# Tuning an antibody Fv against a Rhodococcus DUF4440 protein

The starting design is an antibody Fv that straddles a patch of helix, loop and strand on a DUF4440 domain-containing protein from an unclassified Rhodococcus. All structures and binding effects here are computed predictions, not measurements.

Target: MAIEHVIGLEKALLDPATRSSQTELDRLLDPSFEEIGASGRLWTRREMIAALIDAPESEPIKSANFNGRRIADDIVHVTYETWHEDRHARRSSWWRRVDAGWTLLFHQGTPIQAVARKRSADIKTALPR

Starting design: VH: QVQLQQSGADLVRPGASVKLSCTASGFTFTDYLMHWVKQRPEQGLEWIGRINPKTGKAKYAPKFQDKATLTADTSSNTAYLQLSSLTSEDTAVYYCGRIGDYDSWGQGTTLTVSS VL: DIVMTQSQKLMSTSVGDRVSITCKASQIVFQFVAWYQQKPGQSPKPLIYLASKRYTGVPDRFTGSGSGTDFTLTINNVQSDDLADYFCLQDFKSPYTFGAGTKLELK

The two are predicted to dock like this:
């Protein structure tokens, strides 16, 4: 139940409606949230929210092969794959239990033999792309 | 009980416009993209586009870019497909639906464009 | 646009048989293929998503397989109620595109 719920939250972060909502991002991202982008860039919570809110409308991120594991009483680890435009990546997320539910603590996307692409495109790798 | 209730059959003249409706119940309307699909016996199923009800932003297949307008009314949980400058090529059954992990389709609306 | 080709337009079978309906994408769509059943006068009914996952309420005699470009819907132990048109859909890349359909009829 907790694992399925957290996978649902991960899927919600892929949804364009959530990704364009300051309120939803504030609810789902842990105060300590960080992400490592495909280029190796470390993104802070503030940088990530700003980038998502300013991003133009794009195609939905396709996702599949979700797996969740409870690795501690208050930590769920989620892995999955995404396809967006011509980019394919494996994803890893750590979700933390808080009083009001679960928040995303950390995300990392790893490209799968990425097609050559501009470095600026990697900057728009959003949660959890 | 997830339901997508579509408006009834319509008979319209060439050159007119029409607005088809799709009312959602049993799920949170603003959490899902709403897709529209056209079906003709000899051309099969064609994806028209999708709308994000939360933002009101739509994406269209290129062939429908100048024919169709998608809108949504979150106060009534209703998505709309407006078709303009109607011709006999627009005679079809039109479906609204969710596509993907949560897949559900309305019953379809038959549109007949006749002189 | 990605073309979804169902090379079999009509298939005849008998109750109890196993039938395989194929669908080929013109470019890689990974596992983002769905299958639908449609009976005359009805809307399409979802059967399979993500190439191989059954929607709730779909009998386990319907199985989907494939990835990349080649996809198959298999109906084991065909029942008379399975008489319908079957369509594949790729939902990987806009515009989403459907196969032209395969009609299944009983001998």
């Amino acid at each position: 139940m907790a694992i399925e719920h957290v996978i649902g939250l991960e899927k919600a972060l892929l949804d364009p409606a959530t990704r364009s909502s300051q309120t939803e991002l504030d609810r789902l991202l842990d105060p300590s949230f960080e992400e490592i982008g495909a280029s190796g860039r470390l993104w802070t919570r503030r940088e990530m929210i700003a980038a998502l809110i300013d991003a133009p409308e794009s195609e939905p991120i396709k996702s599949a092969n979700f797996n969740g594991r409870r690795i501690a009483d208050d930590i769920v680890h989620v892995t999955y794959e995404t396809w967006h435009e011509d980019r394919h990546a494996r994803r890893s997320s750590w979700w933390r239990r808080v009083d009001a539910g679960w928040t995303l603590l950390f995300h990392q996307g790893t490209p799968i033999q990425a097609v050559a692409r501009k470095r600026s495109a990697d900057i728009k790798t959003a949660l959890p792309r | 009980q997830v339901q997508l209730q579509q408006s009834g059959a319509d008979l319209v003249r060439p050159g007119a416009s029409v607005k088809l409706s799709c009312t959602a119940s049993g799920f949170t309307f603003t959490d899902y993209l709403m897709h529209w699909v056209k079906q003709r016996p000899e051309q099969g199923l064609e994806w028209i586009g999708r709308i994000n009800p939360k933002t009101g932003k739509a994406k269209y297949a290129p062939k429908f870019q100048d024919k169709a307008t998608l809108t949504a009314d979150t106060s009534s949980n209703t998505a709309y497909l407006q078709l303009s400058s109607l011709t006999s090529e627009d005679t079809a059954v039109y479906y609204c639906g969710r596509i993907g992990d949560y897949d559900s389709w309305g019953q379809g609306t038959t549109l007949t464009v006749s002189s | 646009d990605i073309v979804m080709t169902q090379s079999q337009k009509l298939m005849s079978t008998s109750v109890g048989d196993r039938v395989s309906i194929t669908c080929k994408a013109s470019q890689i769509v990974f596992q983002f293929v769905a299958w639908y059943q449609q009976k005359p006068g009805q809307s399409p009914k979802p059967l399979i998503y993500l190439a191989s996952k059954r929607y709730t309420g779909v009998p386990d005699r319907f199985t989907g397989s494939g990835s990349g470009t080649d996809f198959t819907l298999t109906i084991n132990n065909v029942q008379s109620d399975d008489l319908a048109d079957y369509f594949c859909l790729q939902d990987f890349k806009s515009p989403y595109t459907f196969g032209a359909g395969t009609k299944l009829e009983l001998k």

HC and LC mark the binder's heavy and light chains, each numbered sequentially. HC CDR2 lies against target Ala17, Glu57, Glu59 and Pro60, while HC Asp101 pairs with target Lys11. LC Phe30, Gln31, Phe32 and Phe92 gather around target Trp83, LC Asp91 pairs with target Lys62, and LC Ser94 hydrogen-bonds to target Glu59.

Each candidate is compared with the parent sequence, the best design so far.

## Candidate 1

How would binding shift with LC F32N and F92L?

Result: It would likely weaken greatly, and no reliable pose emerges. Both parent rings touch target Trp83, and LC Phe32 also covers the Lys62–Ala64 strand. Smaller side chains probably leave this surface poorly filled.

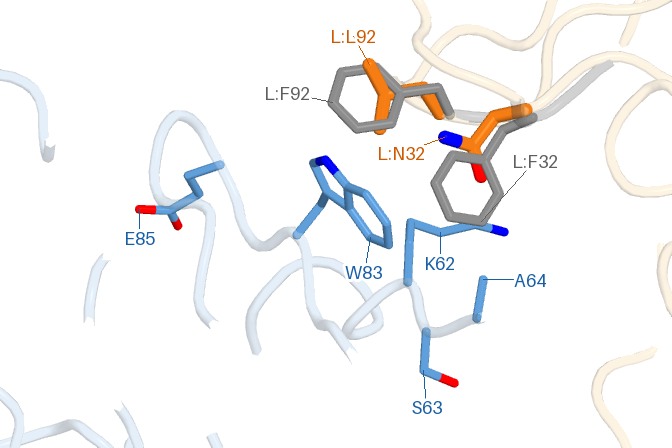
LC F32N and F92L, overlaid on the parent's pose near target Lys62 and Trp83, with old side chains gray, new ones orange and target residues blue. Only one of the repeated predictions is pictured each time, with dashes for its possible hydrogen bonds; the text goes by what most predictions agree on, which may be fewer bonds.

## Candidate 2

What verdict would you give HC K54T?

Result: Favourable; predicted binding goes up. In CDR2, the lysine rests on target Ala17, whereas threonine only grazes Ala17 and Ser20. Nearby HC Asn52 gains a hydrogen bond to target Ser20, so a compact side chain may let the loop settle against the helix. The mutation is kept.

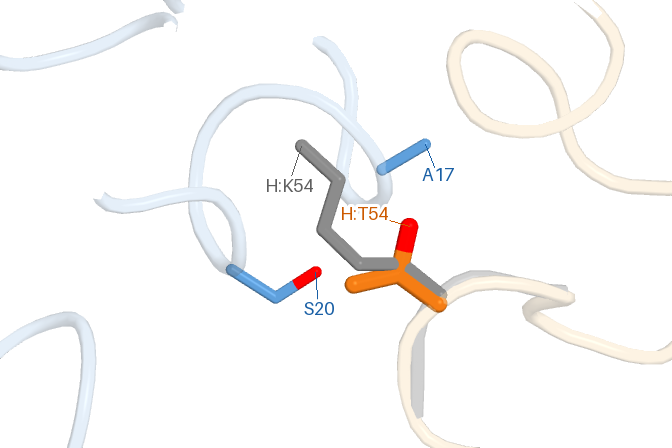
HC K54T beside target Ala17 and Ser20, with the designs superimposed.

## Candidate 3

Does the candidate with HC N52Y and LC F32Q bind worse than the parent sequence?

Result: Yes, it is predicted to be far worse, with no dependable pose. Tyrosine may crowd the site where HC Asn52 bonds to target Ser20, and glutamine lacks a ring to set against target Trp83. Either could be responsible.

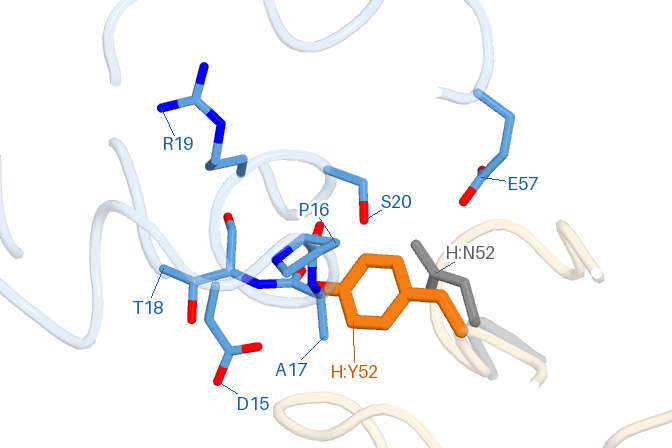
HC N52Y, overlaid on the parent's pose near target Ala17 and Ser20.

## Candidate 4

Is the candidate with HC Y32W and LC S94D predicted to be the better binder?

Result: No, it is predicted to be much worse, and its placement is uncertain. HC Tyr32 only brushes target Asp15 and Ala17, but LC Ser94 hydrogen-bonds to target Glu59. Aspartate could repel that glutamate, though the bulkier tryptophan may also contribute.

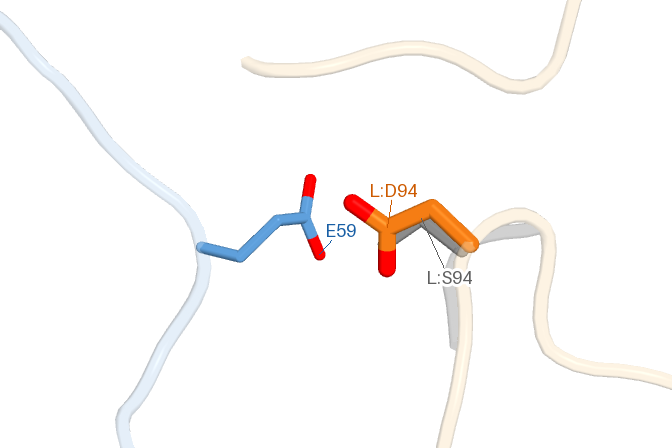
LC S94D, overlaid on the parent's pose near target Glu59.

## Candidate 5

Can HC T54F be regarded as beneficial?

Result: No, it is predicted to be detrimental. Phenylalanine packs against target Ala17, Ser20 and Ser21, making more contact than threonine. A large hydrophobic ring may simply suit this small, partly polar surface poorly.

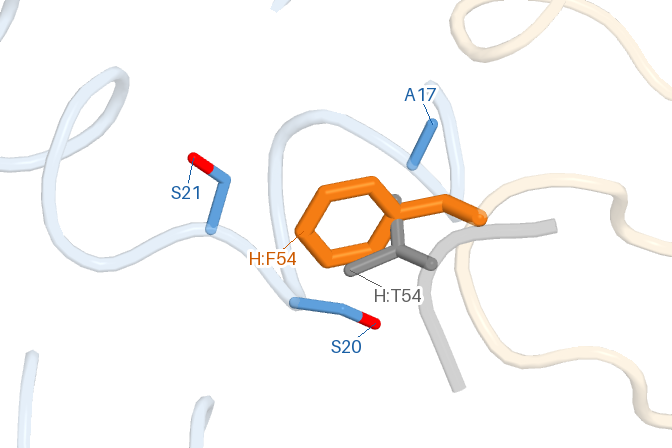
HC T54F beside target Ala17, Ser20 and Ser21.

## Candidate 6

What would HC T54K with LC F30K do to binding?

Result: It would probably weaken sharply, with no trustworthy pose. One mutation restores the less favoured lysine near target Ala17; the other removes a ring from target Trp83. The starting design docks with HC Lys54, which casts suspicion on LC F30K.

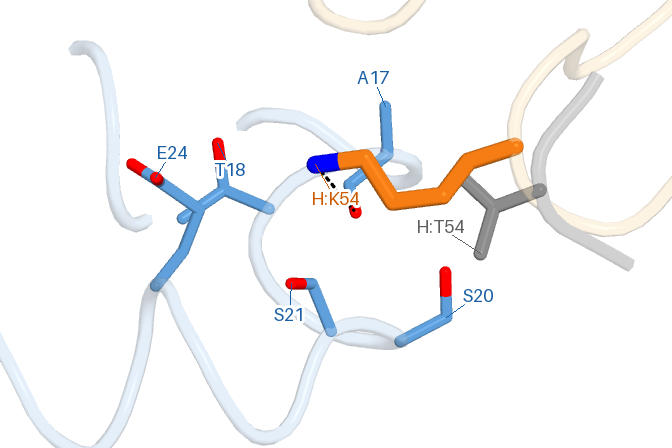
HC T54K near target Ala17 and Ser20.

## Candidate 7

How would you judge HC R50Y with LC F32Y?

Result: Strongly unfavourable; predicted binding drops and the pose shifts. HC Arg50 salt-bridges target Glu59 and touches Pro60, whereas its replacement bonds to the Ser58 backbone. LC Tyr32 bonds to the target Ser63 backbone but leaves Trp83. The HC Asn52 bond to target Ser20 also disappears. The new contacts apparently cannot repay these losses.

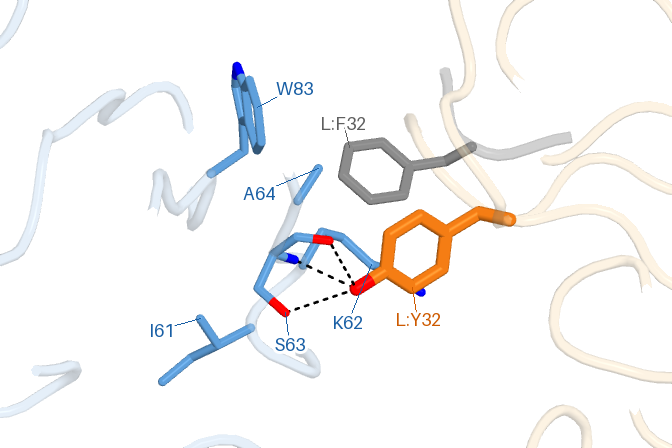
LC F32Y near target Lys62, Ser63 and Trp83.

## Candidate 8

Is the candidate with HC L33Y and N52I a poorer binder than the parent sequence?

Result: Yes, it is predicted to be worse. HC Tyr33 keeps leucine's contact with target Pro16 and reaches Pro60, which HC Arg50 relinquishes. HC Ile52 touches target Pro16 and Ala17 but cannot hydrogen-bond to Ser20. Extra packing may be a poor exchange for that bond.

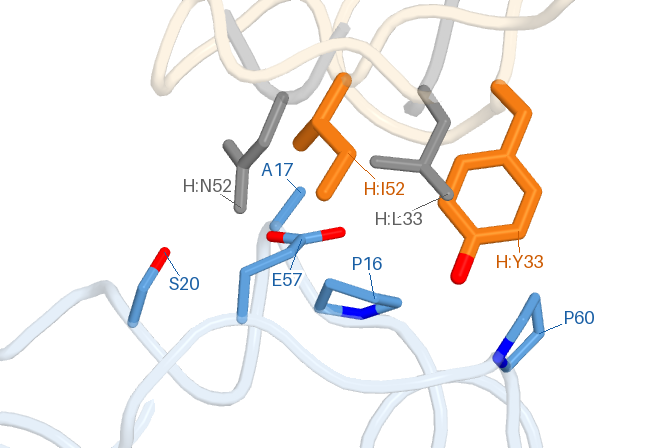
HC L33Y and N52I near target Pro16, Ser20 and Pro60.

## Candidate 9

Are HC T55S and K57E predicted to make a better binder?

Result: No, a far worse one, lacking a credible pose. HC Thr55 makes little contact, while HC Lys57 lies against target Glu57. Placing like charges together is the likelier problem, although neither mutation is tested alone.

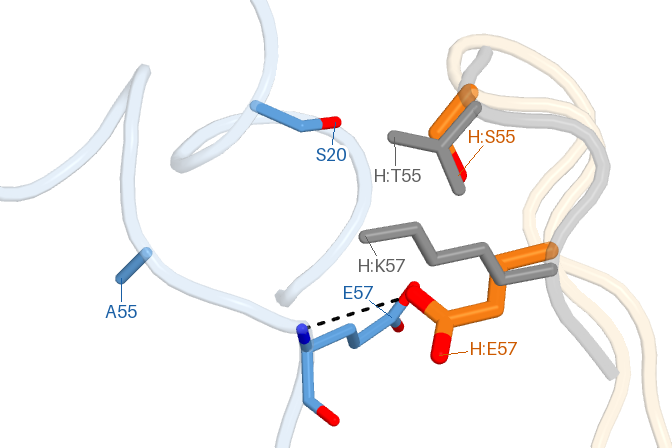
HC T55S and K57E near target Ser20 and Glu57.

## Candidate 10

Does LC F30H help engage the target?

Result: No, it is predicted to be about neutral. Histidine packs against target Trp83 as phenylalanine does, suggesting that a more polar ring can serve here. The parent sequence stays.

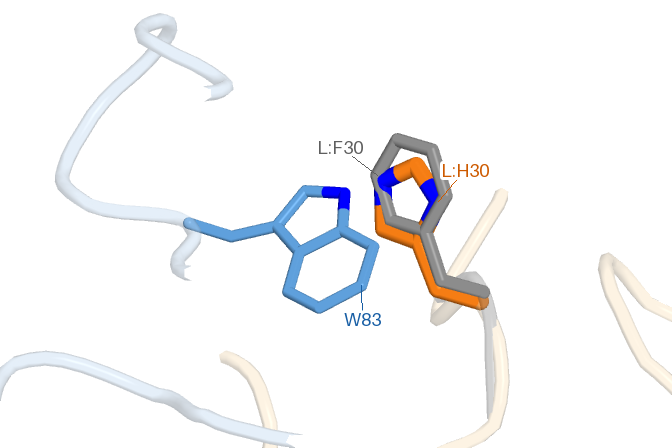
LC F30H beside target Trp83.

## Candidate 11

How would binding change with HC R50S and LC F32W?

Result: It would likely weaken greatly, and no convincing pose is found. Serine cannot replace the salt bridge to target Glu59, and tryptophan may be too large for the space by target Lys62 and Trp83. Their effects cannot be separated.

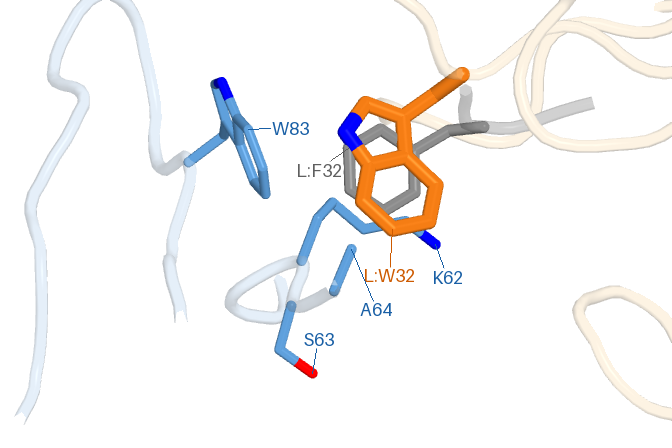
LC F32W near target Lys62 and Trp83.

## Candidate 12

What is your verdict on LC Q31W?

Result: Unfavourable; predicted binding goes down. Tryptophan retains glutamine's contact with target Trp83 but loses Ala64, while LC Lys93 gains a salt bridge to target Asp86. The slimmer glutamine may fit the strand better.

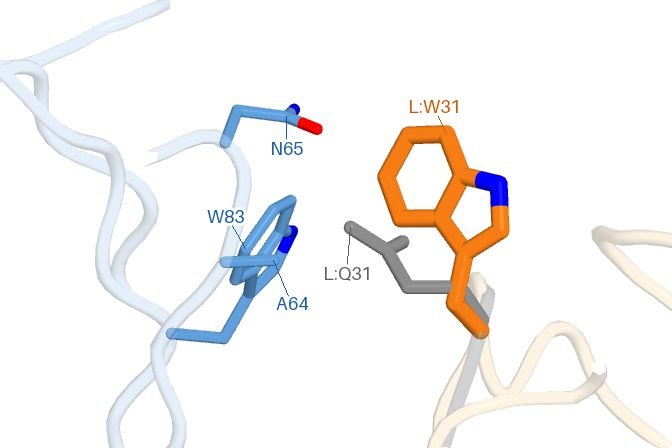
LC Q31W near target Ala64 and Trp83.

## Candidate 13

Is the candidate with HC D31E and N52E worse than the parent sequence?

Result: Yes, far worse in the prediction. HC Glu31 escapes the aspartate's closeness to target Glu24 but grazes another acid, Asp15. HC Glu52 still touches target Ala17 without bonding to Ser20, and HC Leu33 leaves target Pro16. A loosened hold on the helix is a plausible cause.

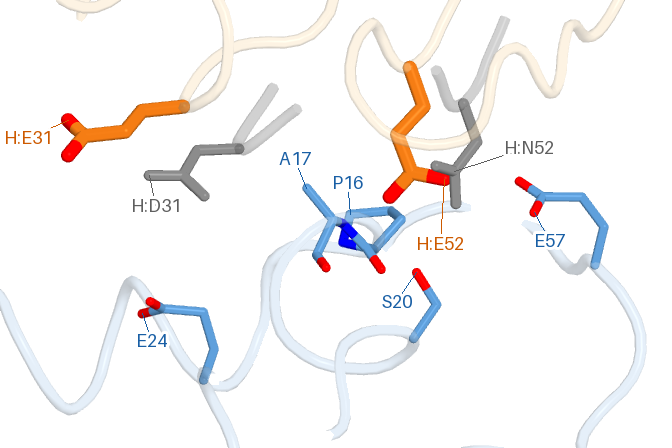
HC D31E and N52E near target Ser20 and Glu24.

## Candidate 14

Is the candidate with HC D31S and D101E predicted to bind better?

Result: Yes, predicted better. In CDR1, serine removes a negative charge near target Glu24 and lightly touches Asp15, Ala17 and Thr18. In CDR3, the longer glutamate preserves the salt bridge to target Lys11 and adds packing against it. Either may help, and both are carried forward.

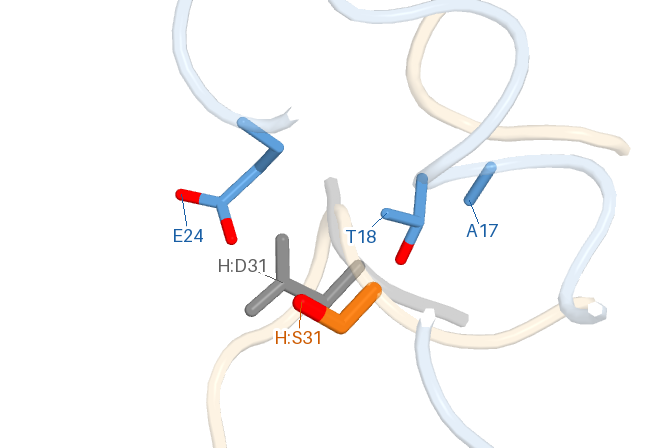
HC D31S near target Ala17, Thr18 and Glu24.

## Candidate 15

Can HC Y32H with T55N be considered beneficial?

Result: Yes, it is predicted to be beneficial, though both positions only skim the target, near Asp15 and Ser20 respectively. Elsewhere, HC Thr54 gains a hydrogen bond to the target Ala17 backbone, and LC Ser94 adds a backbone hydrogen bond with target Glu59, which loses its salt bridge to HC Lys59. The benefit may therefore be indirect. Both mutations are kept.

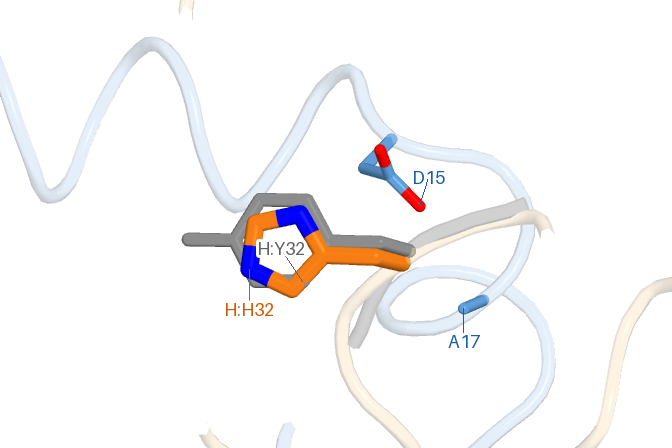
HC Y32H near target Asp15 and Ala17.

## What this target wants

Candidate 15 is the best design, carrying HC D31S, Y32H, K54T, T55N and D101E. It is predicted to bind far better than the start, with a confidently modelled interface.

Final design: VH: QVQLQQSGADLVRPGASVKLSCTASGFTFTSHLMHWVKQRPEQGLEWIGRINPTNGKAKYAPKFQDKATLTADTSSNTAYLQLSSLTSEDTAVYYCGRIGEYDSWGQGTTLTVSS VL: DIVMTQSQKLMSTSVGDRVSITCKASQIVFQFVAWYQQKPGQSPKPLIYLASKRYTGVPDRFTGSGSGTDFTLTINNVQSDDLADYFCLQDFKSPYTFGAGTKLELK

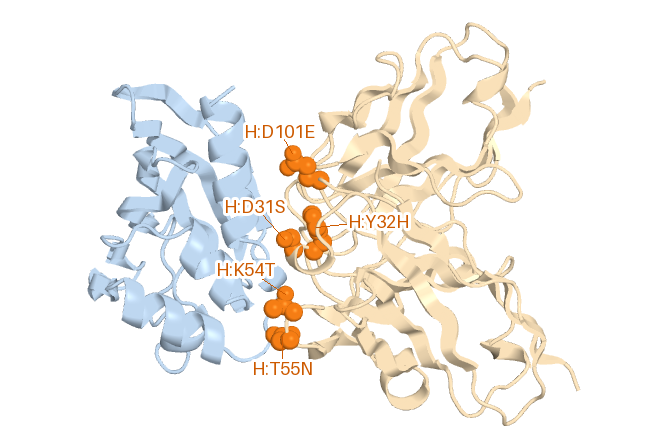
The final complex, with the target pale blue, the binder pale orange and mutated side chains as orange spheres.

Around target Trp83, the predictions favour LC Phe32 and Phe92, a slim Gln31, and phenylalanine or histidine at LC position 30. Along the Pro16–Ser20 helix, they favour HC Leu33 for packing and compact hydrogen-bonding side chains, HC Asn52 and Thr54.

The favoured designs also complement the target's charges: HC Glu101 meets Lys11, LC Asp91 meets Lys62, HC Lys57 lies by Glu57, and HC Arg50 and LC Ser94 hold Glu59.

The predictions discourage bulky rings at HC 54 and LC 31. Less certainly, since the evidence comes from paired mutations, they discourage replacing HC Arg50, HC Asn52 or LC Phe32, and placing acids near target Glu24, Glu57 or Glu59.